# Fitting a Minibinder to a Cyclic Nucleotide-Binding Domain Protein

An exposed patch of phenylalanine and leucine, bordered by amides and charged groups, poses a double problem. A binder has to cover the greasy side chains while offering the polar ones something in exchange for the water they lose. The site considered here, on a cyclic nucleotide-binding domain-containing protein from unclassified Candidatus Gracilibacteria, is such a patch.

Target sequence: MNILNGIKLLSDLSKKDLENLSLFCQLKKMKKGEILFKEGDEANAMYILKSGNFEIRKRINGSDVILGNVEAEEILGEMALFGNDNKRMATAISKEDSELVTILSFSIKDLANKNPILLEKIKDIINDRIIDNKIVETTLN

The starting minibinder, 67 residues long: DEVEKEVKFFFKLAEEFLKRPITYKEMEALYILVKKLVEKADEKTKRRAVRAFNRVFKKFMEQRKKQ

Predicted complex (target, then binder):
Amino acid sequence: MNILNGIKLLSDLSKKDLENLSLFCQLKKMKKGEILFKEGDEANAMYILKSGNFEIRKRINGSDVILGNVEAEEILGEMALFGNDNKRMATAISKEDSELVTILSFSIKDLANKNPILLEKIKDIINDRIIDNKIVETTLN
Amino acid sequence: DEVEKEVKFFFKLAEEFLKRPITYKEMEALYILVKKLVEKADEKTKRRAVRAFNRVFKKFMEQRKKQ
């Protein structure tokens, strides 16, 4: 029935809102080693990782740098949604066979605009990842 | 009637969007239309509209991979 059941990010949505959102989401299966998106790509979706693991990489001074990993129940592709140019800020690579929910960016933005708790959760995740990325970037020199 | 006109327009666009690459704004326009149909149309039409939307959505996401 609902591919969004059990997702912590969405736990404060009403049952009706969760059901409505699920009508416009798609399940995506990925094999180990497949790239979900590359740094610089236009961002048209956010993803929620239901199972598996993703590695986040960024080119810094000509080298690929691992910024971190994304675990099950965490989100991918969120940072581009609230940025200025709607571009992917890093590359996401599947590190094991994975299953994700694909949510169109305008769908999640529409919902977040109506749901302050959801919006704040997404902003907190973005801010935490910005801080973590800066720590990695500054320790490279 | 207005709902019937909106239904016809939605399916016309969805069929066109399956035949060519579409932009983010075109995908968004289709999303706005399908949301209205989910609120207004009978249950059978809603299911048909949601299915058509999701076919376009899948195609939209797949066309990105070729870039």

The target's Leu23, Phe24, Leu104 and Phe106 form the hydrophobic surface, with Gln26, Asn44 and Asp110 among their polar neighbors. The binder meets them with its second and third helices. All structures and changes in binding described here are computed rather than measured. Each candidate is built from and compared with the best design so far, called the reference.

## 1. Tyr31 to Ile and Asn54 to Ile

With Tyr31 to Ile and Asn54 to Ile, predicted recognition of the target is far poorer than in the starting design. Tyr31, on helix 2, lies against the target's Phe24, Phe106 and Ser107 and hydrogen bonds to Asp110. The binder's Asn54, on helix 3, bonds to the backbone of target Leu23 and, through its own backbone, to Gln26. Isoleucine offers neither a ring nor a polar group, so either mutation could be costly. The candidate cannot be placed reliably on the target.

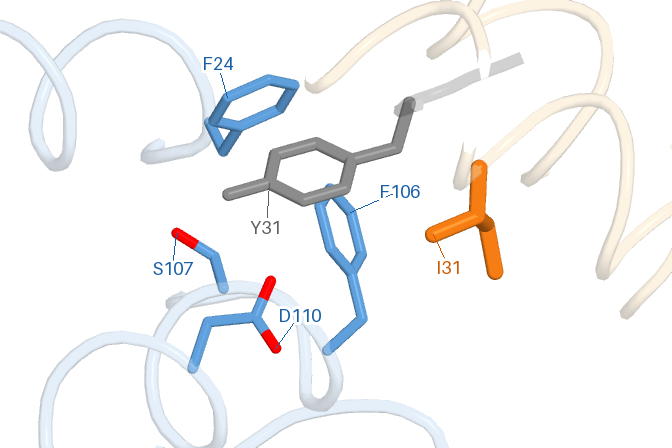
Tyr31 to Ile, with the old side chain in gray, the new one in orange, and target Phe24, Phe106, Ser107 and Asp110 in blue. Here and below, any dashes link polar atoms that lie close in one sampled model; the text follows the consensus of the predictions, so the two can differ.

## 2. Phe57 to Leu and Met61 to Glu

Built with Phe57 to Leu and Met61 to Glu, this candidate is predicted to be the weaker binder. In the reference, Phe57 spans target Phe24, Cys25, Gln26, Thr102 and Leu104, while Met61, a turn along helix 3, meets target Ala45. The new contacts are uncertain, but leucine may underfill the space, and glutamate may bring charge too near a nonpolar side chain.

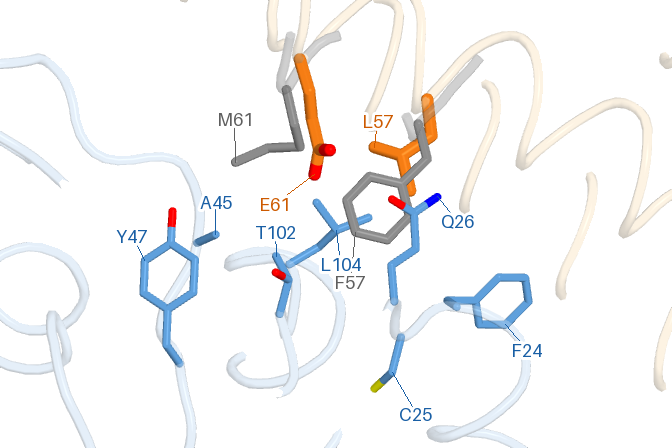
Phe57 to Leu and Met61 to Glu, with target residues including Phe24, Gln26, Ala45 and Leu104.

## 3. Tyr31 to Trp

Upon mutation of Tyr31 to Trp, the complex is predicted to form more readily. Tryptophan keeps the contacts with target Phe24, Phe106 and Ser107, and rests against Asp110 where tyrosine made a hydrogen bond. The broader ring probably covers enough surface to outweigh that bond. Nearby, the binder's Tyr24 moves its hydrogen bond from target Ser105 to the backbone of Phe106. Trp31 is carried forward.

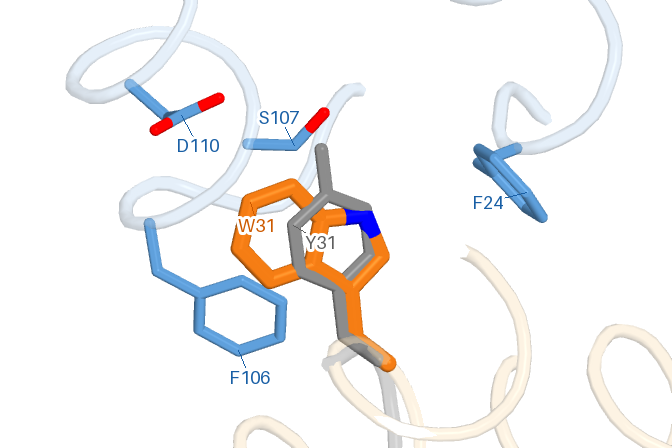
Tyr31 to Trp beside target Phe24, Phe106, Ser107 and Asp110.

## 4. Tyr24 to Ser and Asn54 to Ala

Introducing Tyr24 to Ser and Asn54 to Ala sharply decreases predicted affinity. The binder's Tyr24 normally lies along target Asn44, Ser105 and Phe106, a stretch that serine is probably too short to cover. Alanine, meanwhile, cannot make a side-chain hydrogen bond to target Leu23. No dependable bound arrangement emerges, and the two costs cannot be separated.

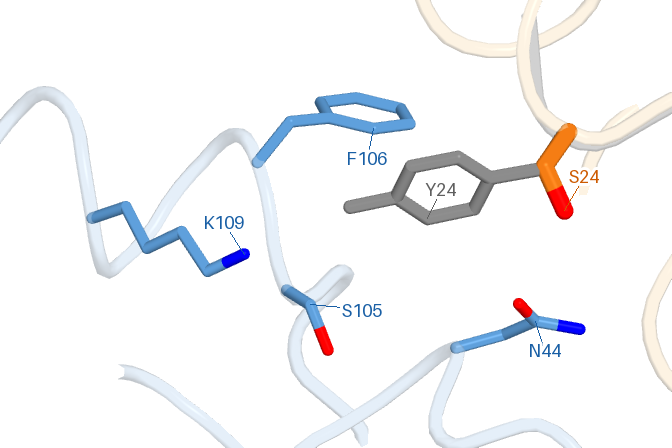
Tyr24 to Ser, laid onto the reference's pose, with target Asn44, Ser105, Phe106 and Lys109.

## 5. Glu28 to Gly and Arg64 to His

According to the model, Glu28 to Gly with Arg64 to His likely diminishes binding a great deal. Glu28 leans on target Phe106, which glycine hardly reaches. Arg64 only grazes target Asp41, Glu42 and Asn44, and histidine grazes Asn44 alone. The binder also loses Tyr24's hydrogen bond and Trp31's contact with target Asp110, perhaps because glycine loosens helix 2 between them.

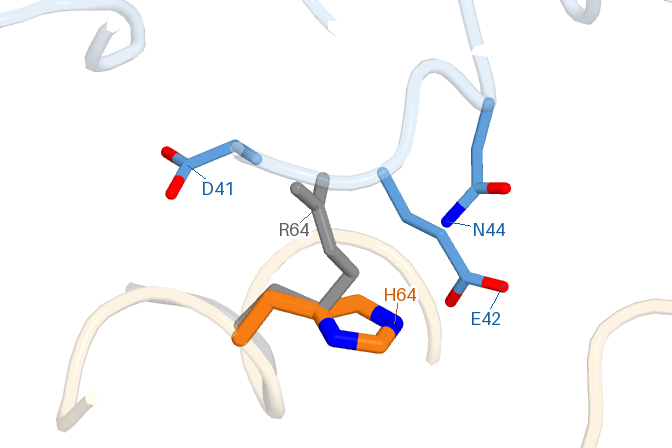
Arg64 to His near target Asp41, Glu42 and Asn44.

## 6. Glu28 to His and Asn54 to Ser

In the candidate carrying Glu28 to His and Asn54 to Ser, modelled recognition is poorer than in the reference. Histidine still meets target Phe106, although the binder's Tyr24 no longer bonds to that residue's backbone. Ser54 retains its backbone bond to target Gln26 but loses the bond to Leu23. That loss, with no new contact in return, may contribute.

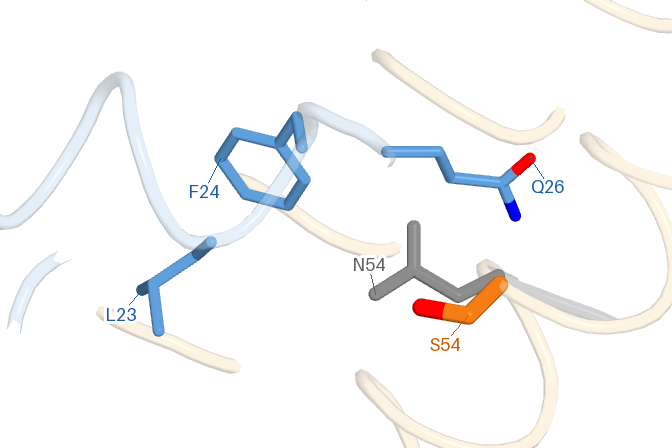
Asn54 to Ser beside target Leu23, Phe24 and Gln26.

## 7. Glu28 to Asn and Lys35 to Arg

Glu28 to Asn and Lys35 to Arg give a much weaker predicted binder. Lys35, on helix 2, forms a salt bridge with target Asp110 while sitting close to the positive Lys114. Arginine keeps the charge in a bulkier group, and asparagine shortens and neutralizes the side chain facing target Phe106. Without a trustworthy model of the complex, the cause remains open.

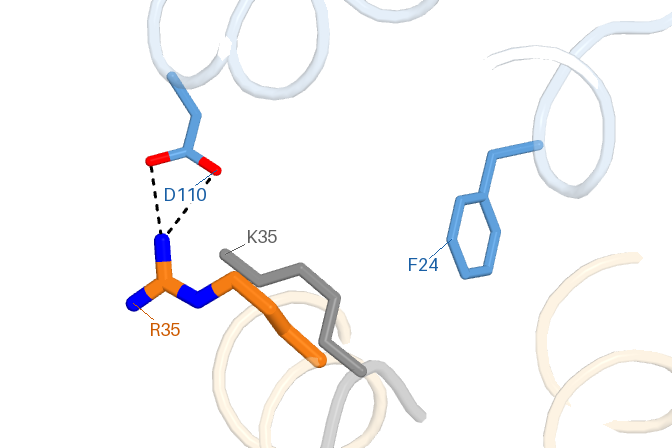
Lys35 to Arg with target Phe24 and Asp110.

## 8. Phe57 to Trp

After Phe57 to Trp, the complex is expected to form about as readily as before. The larger ring trades target Cys25 for Ile103 and adds a hydrogen bond to Asn44. Elsewhere, the binder's Trp31 gains contact with target Leu104 as its Met27 loses it, and its Tyr24 gives up a hydrogen bond. Gains and losses appear to cancel, and Phe57 stays.

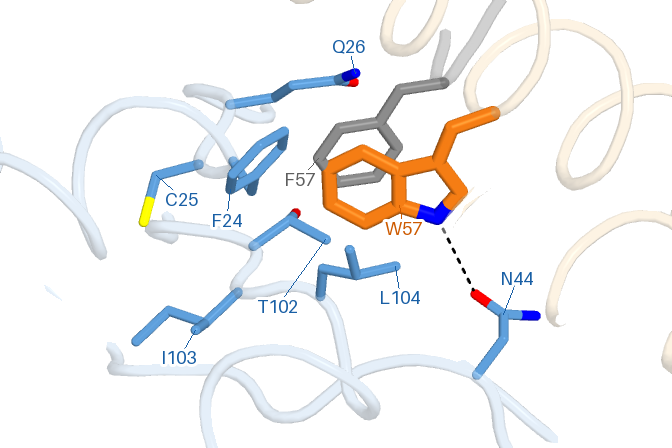
Phe57 to Trp among target residues including Cys25, Asn44, Ile103 and Leu104.

## 9. Glu28 to Asp and Val50 to Leu

Putting Glu28 to Asp and Val50 to Leu into the binder greatly lowers its computed affinity. Aspartate shortens the side chain at target Phe106 and generally suits helices less well than glutamate. Leucine adds bulk where Val50, on helix 3, already touches target Leu23. Either could disturb the fit, but the candidate's placement is too uncertain to tell.

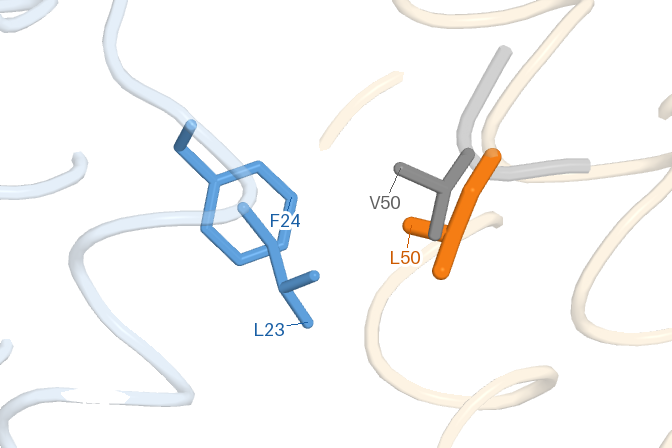
Val50 to Leu near target Leu23 and Phe24.

## 10. Met27 to Leu and Lys58 to Ser

The model suggests that Met27 to Leu with Lys58 to Ser greatly enhances binding. On helix 2, leucine touches the same target residues as methionine, Leu104 and Phe106, and may do so with less flexibility to surrender. On helix 3, serine hydrogen bonds to target Gln26, which lysine only brushed. The binder's Val50 also reaches target Phe24, while its Tyr24, Phe60 and Met61 shed some contact. Neither mutation can be credited alone, and both enter the reference.

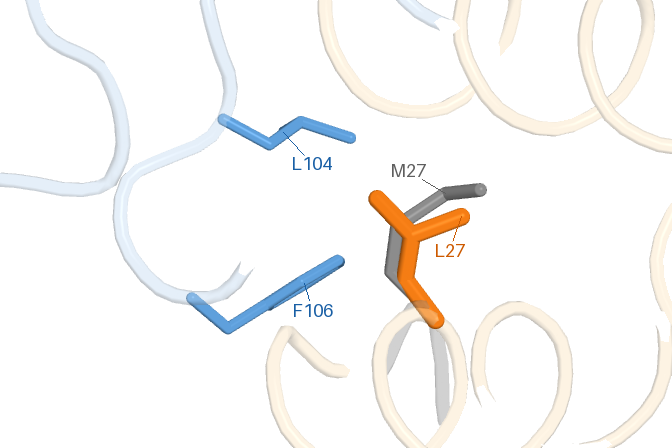
Met27 to Leu against target Leu104 and Phe106.

## 11. Leu27 to Phe and Glu39 to Leu

With Leu27 to Phe and Glu39 to Leu, predicted recognition falls below that of the reference. Phenylalanine still meets target Leu104 and Phe106, and binder position 39 has no lasting target contact in either form. The binder's Val50 loses target Phe24, while its Tyr24 gains a bond to target Ser105. The ring may be too bulky, though the contacts give no clear explanation.

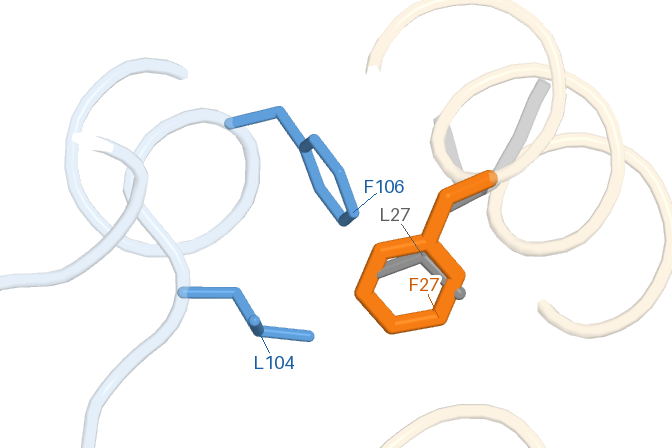
Leu27 to Phe against target Leu104 and Phe106.

## 12. Asn54 to Asp

The Asn54 to Asp candidate is predicted to bind about as strongly as the reference. Aspartate lacks asparagine's hydrogen bond donor and loses the bond to the backbone of target Leu23. In exchange, it settles against Gln26 and makes a further hydrogen bond there. This looks like an even trade, and Asn54 remains in the reference.

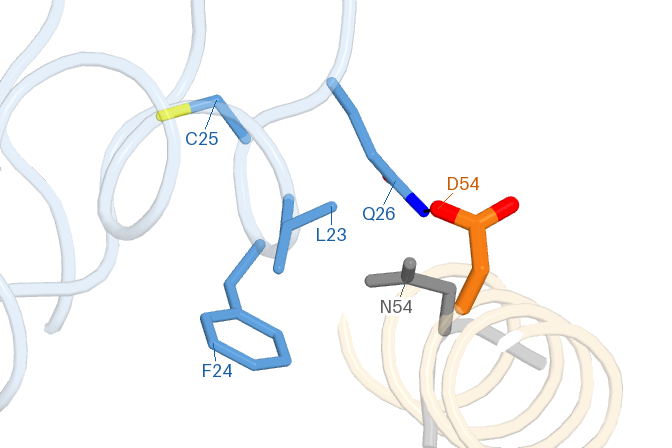
Asn54 to Asp with target Leu23, Phe24, Cys25 and Gln26.

## 13. Tyr24 to Phe

Upon mutation of Tyr24 to Phe, the modelled complex forms about as readily. Removing the hydroxyl ends the hydrogen bond to the backbone of target Phe106, but the ring still rests on Asn44 and Phe106. The ring therefore seems to be the useful part of this residue. The reference is unchanged.

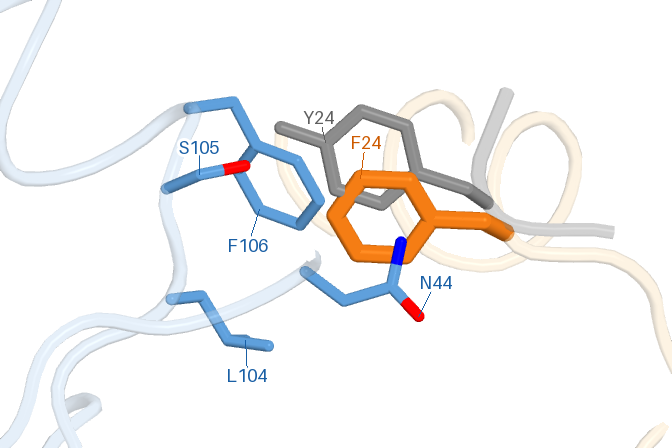
Tyr24 to Phe beside target Asn44, Leu104, Ser105 and Phe106.

## 14. Glu28 to Asp and Met61 to Phe

Introducing Glu28 to Asp and Met61 to Phe causes a large drop in predicted affinity. The contacts do not explain it: aspartate still touches target Phe106, and phenylalanine sits against Asn44, Ala45 and Leu104, whereas methionine made only glancing contact. Candidate 9 shares Asp28, which casts suspicion on that residue without isolating it.

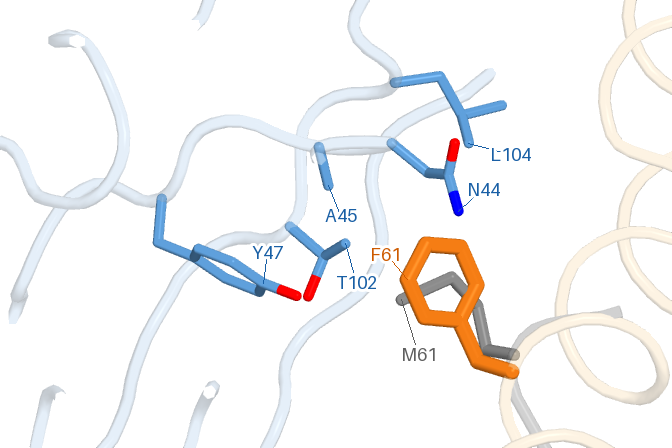
Met61 to Phe with target Asn44, Ala45, Tyr47, Thr102 and Leu104.

## 15. Phe57 to Tyr

By the model's account, Phe57 to Tyr likely diminishes binding. Tyrosine keeps contact with target Gln26 and Leu104 but loses Phe24 and Thr102. Since the larger tryptophan is tolerated here, size alone is an unlikely cause. More plausibly, the hydroxyl, which finds no hydrogen bond partner on the target, keeps the ring from seating well.

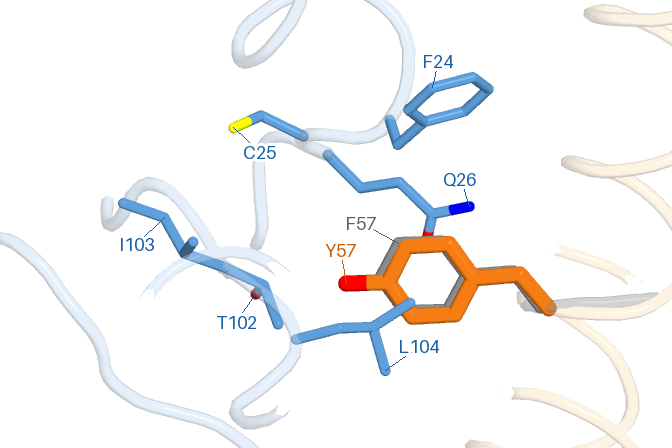
Phe57 to Tyr among target residues including Phe24, Gln26, Thr102 and Leu104.

## 16. Glu28 to Pro and Val38 to Glu

In the candidate with Glu28 to Pro and Val38 to Glu, computed recognition is far poorer, and no binding position is reliably defined. Both mutations are plausible causes. Proline tends to disrupt helices, here just where helix 2 passes target Phe106. Glutamate puts a charge where Val38 made a hydrophobic contact with target Leu23.

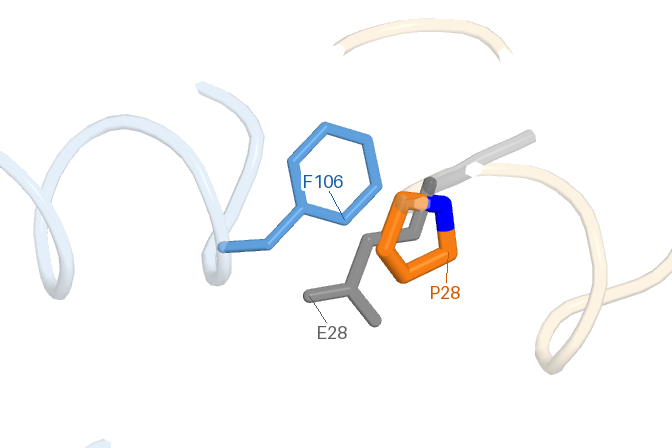
Glu28 to Pro, laid onto the reference's pose, beside target Phe106.

## 17. Tyr24 to Phe and Asn54 to His

Combining Tyr24 to Phe with Asn54 to His yields the stronger predicted binder. The binder's new Phe24 keeps the ring contacts with target Asn44 and Phe106. His54 preserves asparagine's bonds to target Leu23 and Gln26, adds another to Gln26, and lays its ring against the target's Phe24 and Gln26. Elsewhere, the binder's Arg64 gains a bond to target Asn44, while its Val50 and Phe57 lose some hydrophobic contact.

Because Tyr24 to Phe alone makes little difference to the same reference, histidine probably supplies the gain, though the two could cooperate. Both are carried forward.

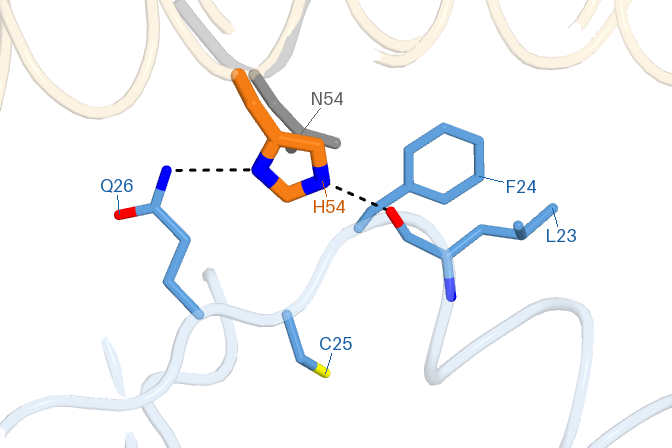
Asn54 to His with target Leu23, Phe24, Cys25 and Gln26.

## 18. Leu27 to Pro and Glu28 to Gln

After Leu27 to Pro and Glu28 to Gln, the complex is predicted to form far less readily. Both new residues touch target Phe106, but proline loses Leu104 and the binder shifts. Its Phe24 leaves target Asn44 and Phe106, and its Phe53 leaves the target's Phe24. New polar links from binder Glu39 to target Lys16 and Asn20 evidently do not compensate. Distortion of helix 2 by proline is a reasonable guess.

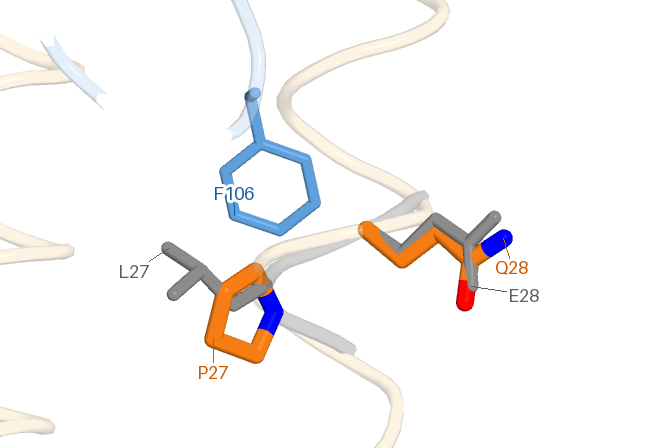
Leu27 to Pro and Glu28 to Gln near target Phe106, with the old binder laid onto the new pose.

## 19. Phe57 to Asn

Introducing Phe57 to Asn greatly decreases expected affinity. The small polar side chain keeps only target Leu104, abandoning Cys25, Gln26 and Thr102. The binder's Leu27 also loses target Leu104, and its His54 loses the backbone bond to target Gln26. The ring thus appears to support neighboring contacts as well as making its own.

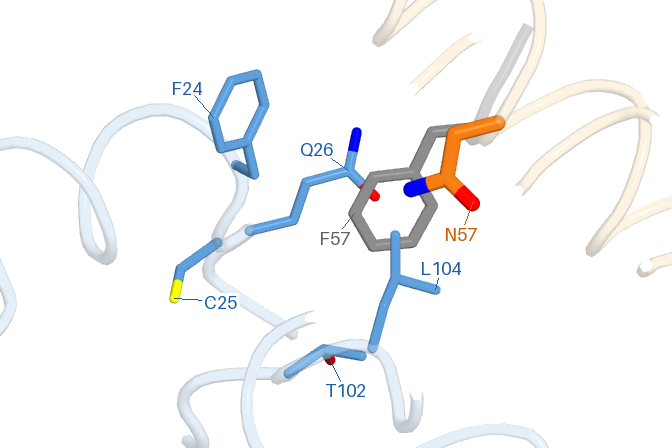
Phe57 to Asn with target Phe24, Cys25, Gln26, Thr102 and Leu104.

## What this target wants from a binder

The best design is candidate 17, predicted to bind far better than the start. It carries Tyr24 to Phe, Met27 to Leu, Tyr31 to Trp, Asn54 to His and Lys58 to Ser.

Final sequence: DEVEKEVKFFFKLAEEFLKRPITFKELEALWILVKKLVEKADEKTKRRAVRAFHRVFSKFMEQRKKQ

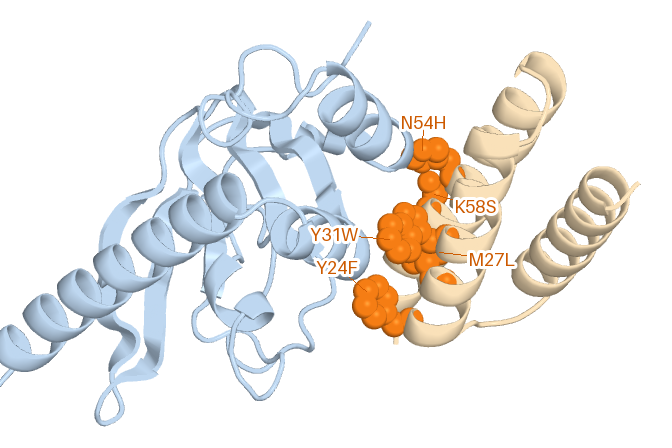
The final complex, with the target in pale blue, the binder in pale orange, and side chains that differ from the start as orange spheres.

On helix 2, the predictions favor hydrophobic cover for target Phe106 and its neighbors: either phenylalanine or tyrosine at binder position 24, leucine at 27 and tryptophan at 31. The binder's Val34 and Val38, with Phe53 from helix 3, extend that cover over target Leu23 and Phe24, while its Lys35 pairs with target Asp110.

On helix 3, they favor phenylalanine at 57, with tryptophan tolerated, and hydrogen bonding partners for target Gln26. Histidine at 54 offers both bonds and ring contact. Serine at 58 adds a bond, although its benefit cannot be separated from that of Leu27.

The predictions argue against tyrosine or a small polar residue at 57. Less directly, they discourage proline or glycine in helix 2 and charge facing target Leu23. Glu28 is also worth keeping, since every candidate that replaces it is predicted to bind less well, though each carries a second mutation.